The target is the response regulator SirA from Shewanella.

Target sequence: MTFIDLTAYRCPLALVKLKLALKGLDDMERAQISLADAGSRRDVPRFLTKAQYQIQELRNDEQMLVLAVVKTANA

Starting antibody Fv, with its heavy chain (HC) and light chain (LC) each numbered sequentially: VH: QVQLVQSGAEVKKPGASVKVSCKAFGYTFTSYHIHWVRQAPGQGLEWVGWIMHYDSDTRYAQKFQGRVTMTRDTSISTAYMELSRLRSDDTAVYYCARQPGWFSPGLDSWGQGTMVTVSS VL: DIQMTQSPSSVSASVGDRVTIACQASQYIFRYLNWYQQRPGKAPQLLIYKANRLQSGVPSRFSGSGSGTDFTLTINSLQPEDFATYYCQQTDNYVSTFGGGTKLEIK

Predicted complex (target, then binder):
């Protein structure tokens, strides 16, 4: 599983790094995305949904949001 | 330049505990996970565990569960591994290594290792 | 935990030879497989990540292949500095494991 830990970053940098990491994923590769900054926690799920990623919420508490995604042909 | 500098060699008796430190230089410490890997003399690499998030989420190999604690102090860019109830087969070199948190390409930088010797 | 089986445990080869090292996972791990080189008395160094991606600074004579459970590391045109032990590592889940290692001896 590929871990994309963005908890050290705020948007827009967090989103830039996410897009770069997603571009490097192979077809059907699984990834977990970790977010801490309030802006990133708002903007990243919006981006993923708009980009048609299937996302699963693994954790959502005061400290962080963790999302699971799978790179598919439609993404 | 990226560097992980570990604390010095330790000699311990069975039943004691050891705490090894790993200080990071040359990169944003909170952007990388820290793994701990050990190697007994003449043996292969054995994964001990990792600290995945800067707020102390951890995972350990099953054989160390209950005996190992991994922590970090982000104010001084330092990770720690503490192993308790030591026994002679815990004698090994203990490495820290980093994994990029945002891209995850593997353990791309390693500390120099810390020899821990457990003997009567 | 996922078991990783490396073969052979050791191999002797000459400078200029092509060497392959195998790694087998006890269950499906997709491509979540890294390769490391460890020279005597030194910390390991990352060679290959995600089965076939060459780490920056690693010579192009190293390559990786495989998916699922069966993986190989290939060294083309073996050099004297390639004398080392090679380890695979799976990263499929939160708990990682290494293979037992393959010692490469150069004549």
């Amino acid at each position: 599983m590929t871990f994309i830990d963005l908890t050290a970053y705020r948007c827009p940098l967090a989103l830039v790094k996410l897009k770069l990491a997603l571009k490097g994923l192979d077809d059907m590769e699984r990834a977990q995305i970790s977010l801490a900054d309030a802006g990133s926690r708002r903007d990243v799920p919006r981006f993923l949904t708009k980009a048609q990623y299937q996302i699963q919420e693994l954790r959502n508490d005061e400290q962080m949001l963790v999302l699971a995604v799978v790179k598919t042909a439609n993404a | 330049q990226v560097q992980l500098v570990q604390s010095g060699a330790e000699v311990k008796k069975p039943g004691a505990s050891v705490k090894v430190s790993c200080k990071a230089f040359g990169y944003t410490f909170t952007s990388y996970h820290i793994h701990w890997v050990r190697q007994a003399p003449g043996q292969g690499l054995e994964w001990v565990g990792w600290i995945m998030h800067y707020d102390s989420d951890t995972r350990y190999a099953q054989k160390f569960q209950g005996r190992v604690t991994m922590t970090r102090d982000t104010s001084i860019s330092t990770a720690y591994m503490e192993l308790s109830r030591l026994r002679s087969d815990d004698t090994a070199v203990y490495y820290c290594a980093r994994q990029p948190g945002w891209f995850s390409p593997g353990l791309d930088s390693w500390g120099q290792g810390t020899m821990v010797t457990v003997s009567s | 935990d996922i078991q990783m089986t490396q073969s052979p445990s050791s191999v002797s080869a000459s400078v200029g030879d092509r060497v392959t090292i195998a790694c087998q996972a006890s269950q499906y791990i997709f491509r979540y497989l890294n390769w490391y080189q460890q020279r005597p008395g030194k910390a390991p160094q990352l060679l290959i990540y995600k089965a076939n991606r060459l780490q920056s600074g690693v010579p192009s004579r190293f390559s990786g292949s495989g998916s699922g459970t069966d993986f190989t590391l290939t060294i083309n045109s073996l050099q004297p500095e390639d004398f080392a032990t090679y380890y695979c590592q799976q990263t499929d889940n939160y708990v990682s494991t290494f293979g037992g290692g393959t010692k490469l001896e150069i004549k």

All structures here are computed rather than measured, so read every effect on binding as a prediction.

## Design 1: LC F30Q/Y32N

Should the binder carry LC F30Q/Y32N, its predicted affinity rises. Both original CDR-L1 rings lie against target E29, and LC Y32 also touches target M1 and R30 and hydrogen bonds to the R30 backbone. LC Q30 takes over that bond and rests against target E29 and R30, while both new amides hydrogen bond to target T2.

Elsewhere, new hydrogen bonds include HC H33 to target D5, and losses include the salt bridge from LC R53 to target D26. Amides seem to suit this polar patch, though neither mutation can be credited alone. This design becomes the reference, on which further mutations are made.

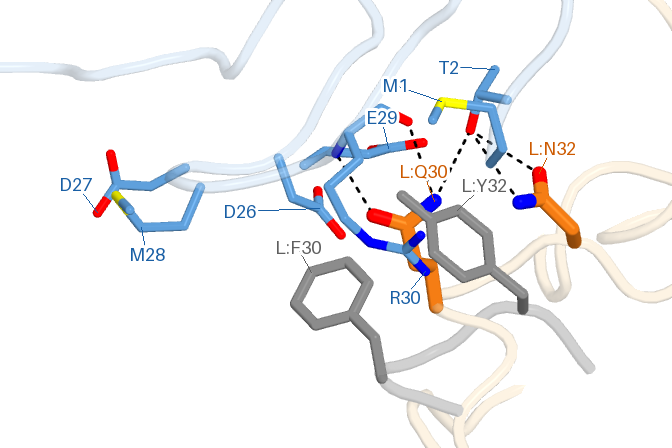
LC F30Q/Y32N, with old side chains in gray, new ones in orange and target residues, including T2, E29 and R30, in blue. Only one of the repeated predictions is pictured each time, with dashes for its possible hydrogen bonds; the discussion ignores those that don't recur across predictions.

## Design 2: HC G101P

The binder is changed by HC G101P, and a large enhancement of modeled binding follows. The CDR-H3 glycine makes a main-chain hydrogen bond with target D5. Proline trades this for packing against the target loop residues A8 and Y9, and HC Y54 gains contact with target A36 and Q63. The ring probably helps by burying nonpolar surface and by restricting a flexible loop, which lowers the cost of ordering it. This design is the new reference.

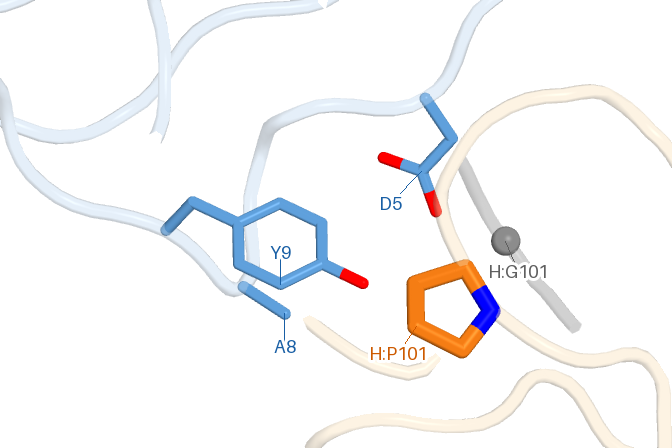
HC G101P beside target D5, A8 and Y9.

## Design 3: HC H33N

For variant HC H33N, computed affinity is similar to that of the reference. The CDR-H1 histidine hydrogen bonds to target D5, whereas the smaller asparagine finds no lasting partner. The bond appears dispensable, perhaps because HC H53 also serves the same aspartate. The reference stands.

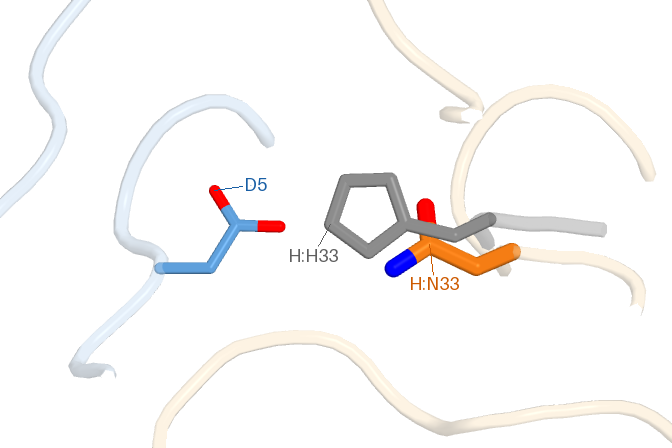
HC H33N beside target D5.

## Design 4: LC D92P

If the binder is mutated by LC D92P, it is predicted to bind far less strongly. In CDR-L3, the aspartate hydrogen bonds to the backbone of target M1, partly through its own main chain. The proline variant cannot be placed reliably on the target, so its contacts are unknown. Proline lacks both a carboxylate and a backbone NH, and may also distort the loop that holds the target's first residue. The aspartate stays.

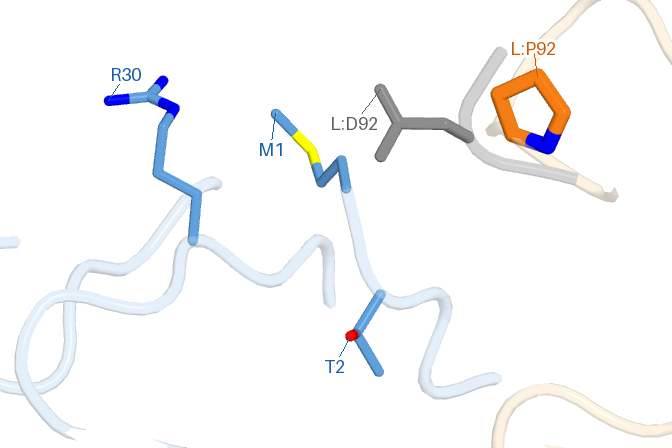
LC D92P with target M1, T2 and R30.

## Design 5: HC M52L

Adding HC M52L is expected to make binding weaker. The CDR-H2 methionine leans on target M64, but leucine keeps no consistent contact. Both side chains are hydrophobic, so shape is the likely issue: the shorter, branched leucine may not reach where flexible methionine does. The mutation is dropped.

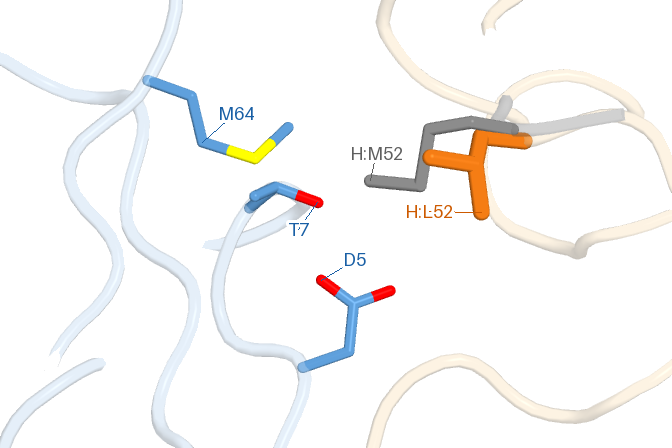
HC M52L near target D5, T7 and M64.

## Design 6: HC W102V

Should the binder carry HC W102V, its modeled affinity falls. This CDR-H3 tryptophan spans target Y9 and the helix residues K17 and L20, and hydrogen bonds to the backbones of target D5 and K17. Valine touches only target L6 and Y9, and neighboring HC P101 loses target A8. A small side chain apparently cannot bridge loop and helix as the broad indole does. The reference keeps its tryptophan.

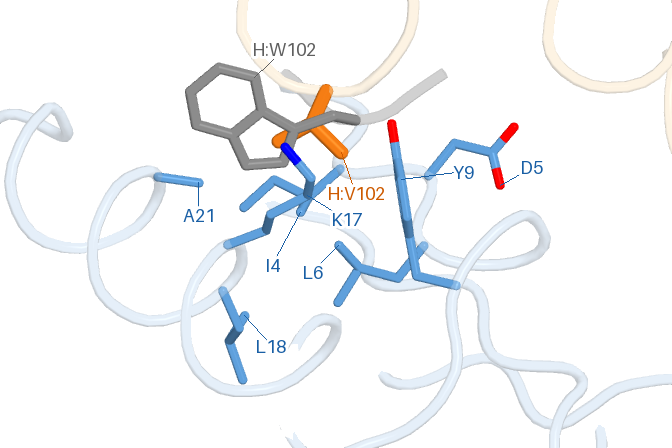
HC W102V among target residues including D5, L6, Y9 and K17.

## Design 7: HC P101F/W102Y

For variant HC P101F/W102Y, predicted affinity is far lower than that of the reference. The original pair covers target A8, Y9, K17 and L20, while the variant yields no trustworthy complex. Phenylalanine removes proline's restraint and adds bulk, and tyrosine differs from tryptophan in size and hydrogen bond geometry. Either change could upset CDR-H3, and neither is kept.

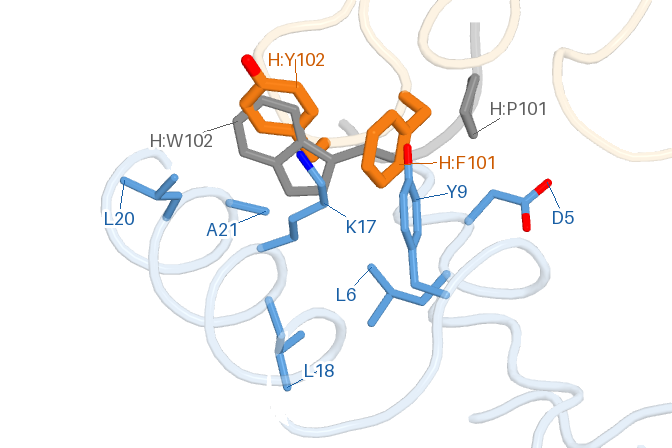
HC P101F/W102Y with target residues including D5, Y9, K17 and L20.

## Design 8: HC D55N/LC N32Q

The binder is changed by HC D55N/LC N32Q, and severe impairment of binding is predicted. In the reference, HC D55 of CDR-H2 forms a salt bridge with target R59, and LC N32 sits against target T2 and hydrogen bonds to it. How the variant binds is uncertain. Both mutations look conservative, yet one removes a charge and the other lengthens a closely placed side chain. Their effects cannot be separated, and both are discarded.

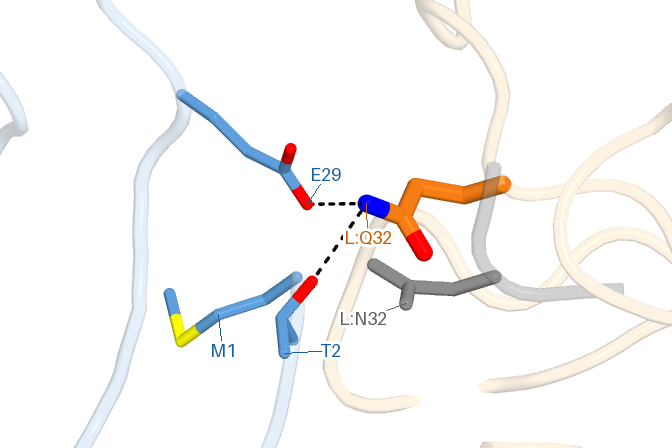
The LC N32Q mutation beside target M1, T2 and E29.

## Design 9: LC R53K

If the binder is mutated by LC R53K, it is expected to bind about as strongly. The CDR-L2 arginine only grazes target G24, and lysine makes no persistent contact. With the charge preserved and little contact to lose, the position seems tolerant of this exchange. The reference is unchanged.

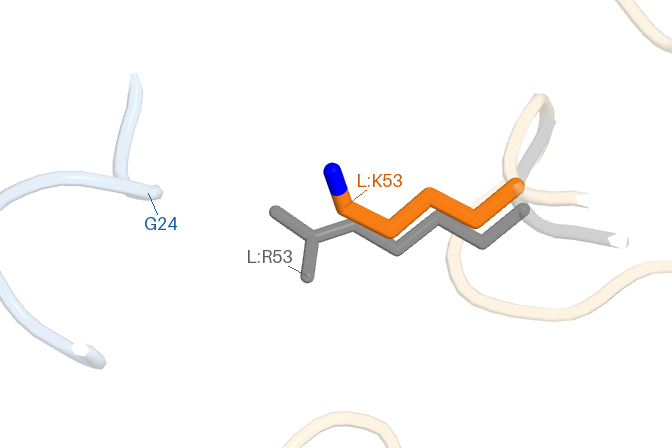
LC R53K near target G24.

## Design 10: LC Q30K

Adding LC Q30K makes computed binding much weaker. Glutamine hydrogen bonds to target T2 and the R30 backbone, whereas the lysine variant has no dependable placement. An amide can both donate and accept hydrogen bonds, but lysine's amino group only donates, and it would bring positive charge near target R30. Either feature might explain the loss. Glutamine is retained.

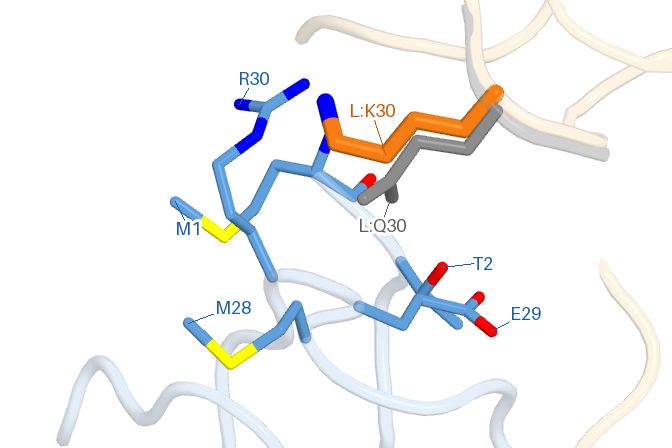
LC Q30K laid onto the earlier design's pose, near target T2, E29 and R30.

## Design 11: HC F103L

Should the binder carry HC F103L, its predicted affinity holds roughly steady. The CDR-H3 phenylalanine contacts target T2, A21 and L25. Leucine keeps only A21, and HC W102 loses target Y9. These losses do not explain the neutral result, although hydrophobic contact with the helix at A21 may be sufficient. The mutation is not carried forward.

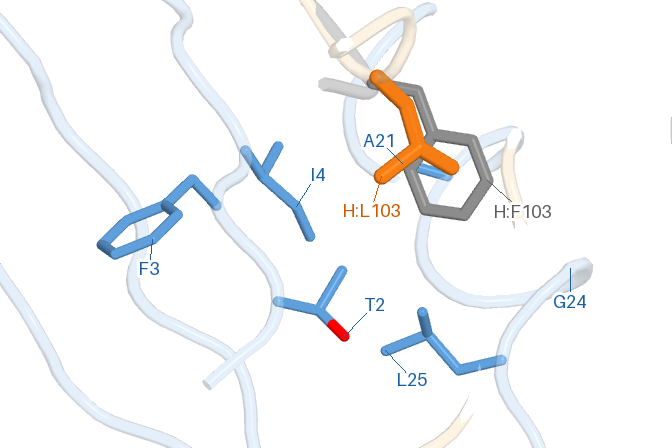
HC F103L with target residues including T2, A21 and L25.

## Design 12: HC H53F

The binder is changed by HC H53F, and a large impairment of modeled binding follows. The CDR-H2 histidine hydrogen bonds to target D5 and T7 and lies against T7. Phenylalanine merely brushes target D5, T7 and A8, and a new main-chain bond between HC P101 and target D5 does not compensate. Histidine's value here probably lies in its ring nitrogens, which can pair with a carboxylate and a hydroxyl. The histidine stays.

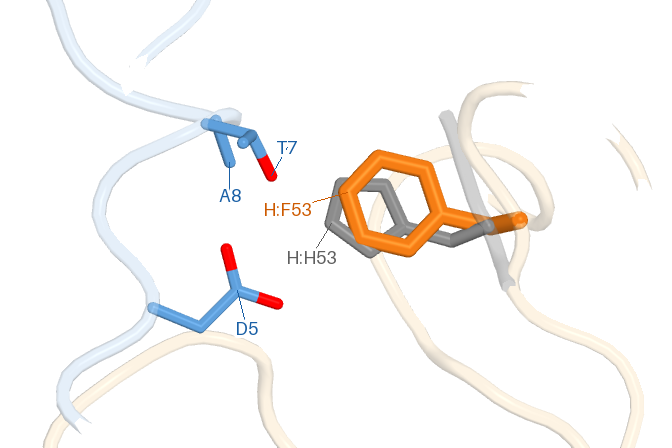
HC H53F beside target D5, T7 and A8.

## Design 13: LC K50R

For variant LC K50R, computed affinity is higher than that of the reference. The CDR-L2 lysine forms a salt bridge with target E29 and a hydrogen bond with target T2. Arginine preserves the salt bridge and bonds instead to the backbone of target G24, at the end of the helix. Its longer reach and broad guanidinium group plausibly serve the carboxylate and a backbone carbonyl together. This design becomes the reference.

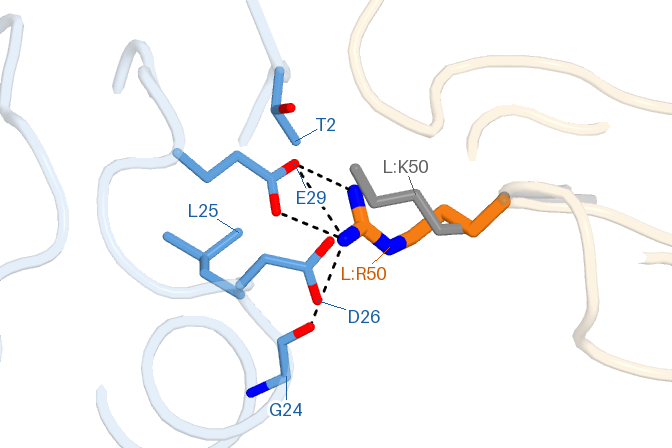
LC K50R with target residues including T2, G24 and E29.

## Design 14: HC P101S/LC D92E

If the binder is mutated by HC P101S/LC D92E, it is predicted to bind far less strongly. Serine gives up target A8 and Y9 for contact and a main-chain bond with target D5, much like the original glycine. Glutamate keeps the hydrogen bonds to target M1, loses packing against it and adds a salt bridge to target R30. Design 2 points to the loss of proline as the likelier cause, but glutamate is not tested alone. Neither mutation is adopted.

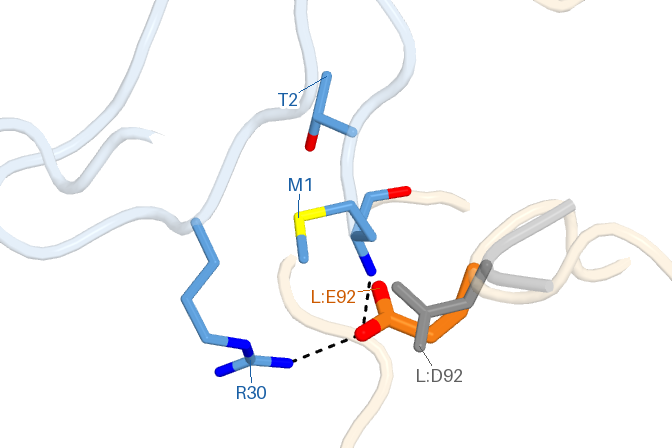
The LC D92E mutation beside target M1, T2 and R30.

## Design 15: LC Q30Y

Adding LC Q30Y is expected to make binding much weaker. Like the starting phenylalanine, tyrosine rests only on target E29. Glutamine's bonds to target T2 and the R30 backbone disappear, as does the bond from HC H53 to target D5. Together with designs 1 and 10, this suggests that the site rewards a well-placed amide over aromatic bulk or positive charge. The reference stands.

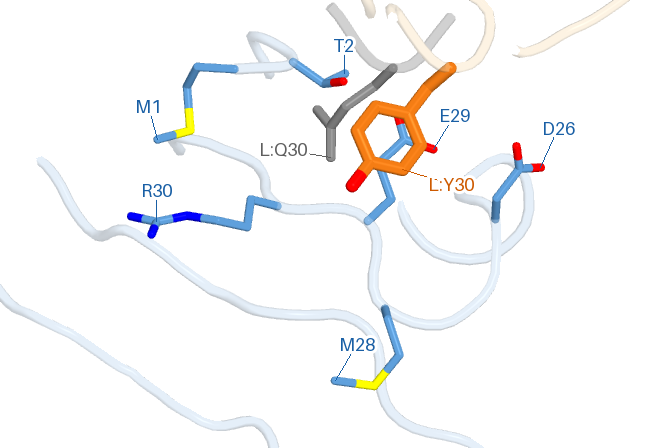
LC Q30Y with target residues including T2, E29 and R30.

## What the predictions favor

The best design overall is design 13, which carries HC G101P and LC F30Q/Y32N/K50R. It is predicted to bind far more strongly than the starting antibody, and its interface is modeled with confidence.

Final sequence: VH: QVQLVQSGAEVKKPGASVKVSCKAFGYTFTSYHIHWVRQAPGQGLEWVGWIMHYDSDTRYAQKFQGRVTMTRDTSISTAYMELSRLRSDDTAVYYCARQPPWFSPGLDSWGQGTMVTVSS VL: DIQMTQSPSSVSASVGDRVTIACQASQYIQRNLNWYQQRPGKAPQLLIYRANRLQSGVPSRFSGSGSGTDFTLTINSLQPEDFATYYCQQTDNYVSTFGGGTKLEIK

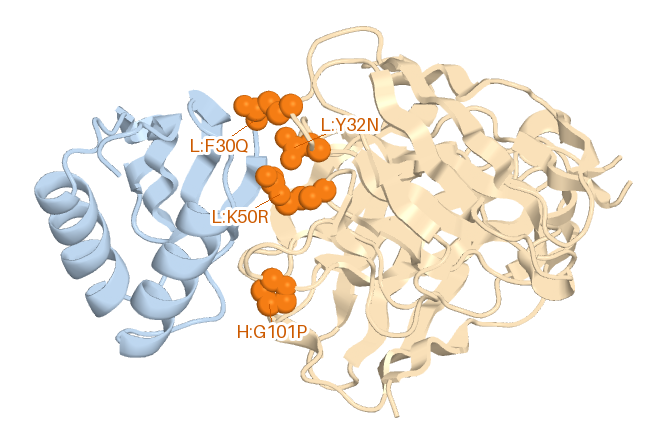
The whole final complex, with the target in pale blue, the binder in pale orange and side chains that differ from the start as orange spheres.

In CDR-H3, the predictions favor a restrained, hydrophobic loop: proline at HC 101 against target A8 and Y9, tryptophan at HC 102 reaching the helix, and phenylalanine or leucine at HC 103 against target A21. In CDR-H2, they favor methionine at HC 52 and a hydrogen-bonding histidine at HC 53 for target D5 and T7. The packing of HC Y54 and the salt bridge from HC D55 to target R59 complete this side, though neither is tested alone.

On the light chain, the preference is mainly polar: glutamine at LC 30 and asparagine at LC 32 around target T2, arginine at LC 50 between target G24 and E29, and aspartate at LC 92 holding target M1. HC 33 and LC 53 tolerate the replacements tried.

The predictions argue against replacing the hydrogen-bonding residues at LC 30 or HC 53 with largely nonpolar rings, placing lysine at LC 30 or proline at LC 92, shortening HC 52 or HC 102, and giving up the proline at HC 101.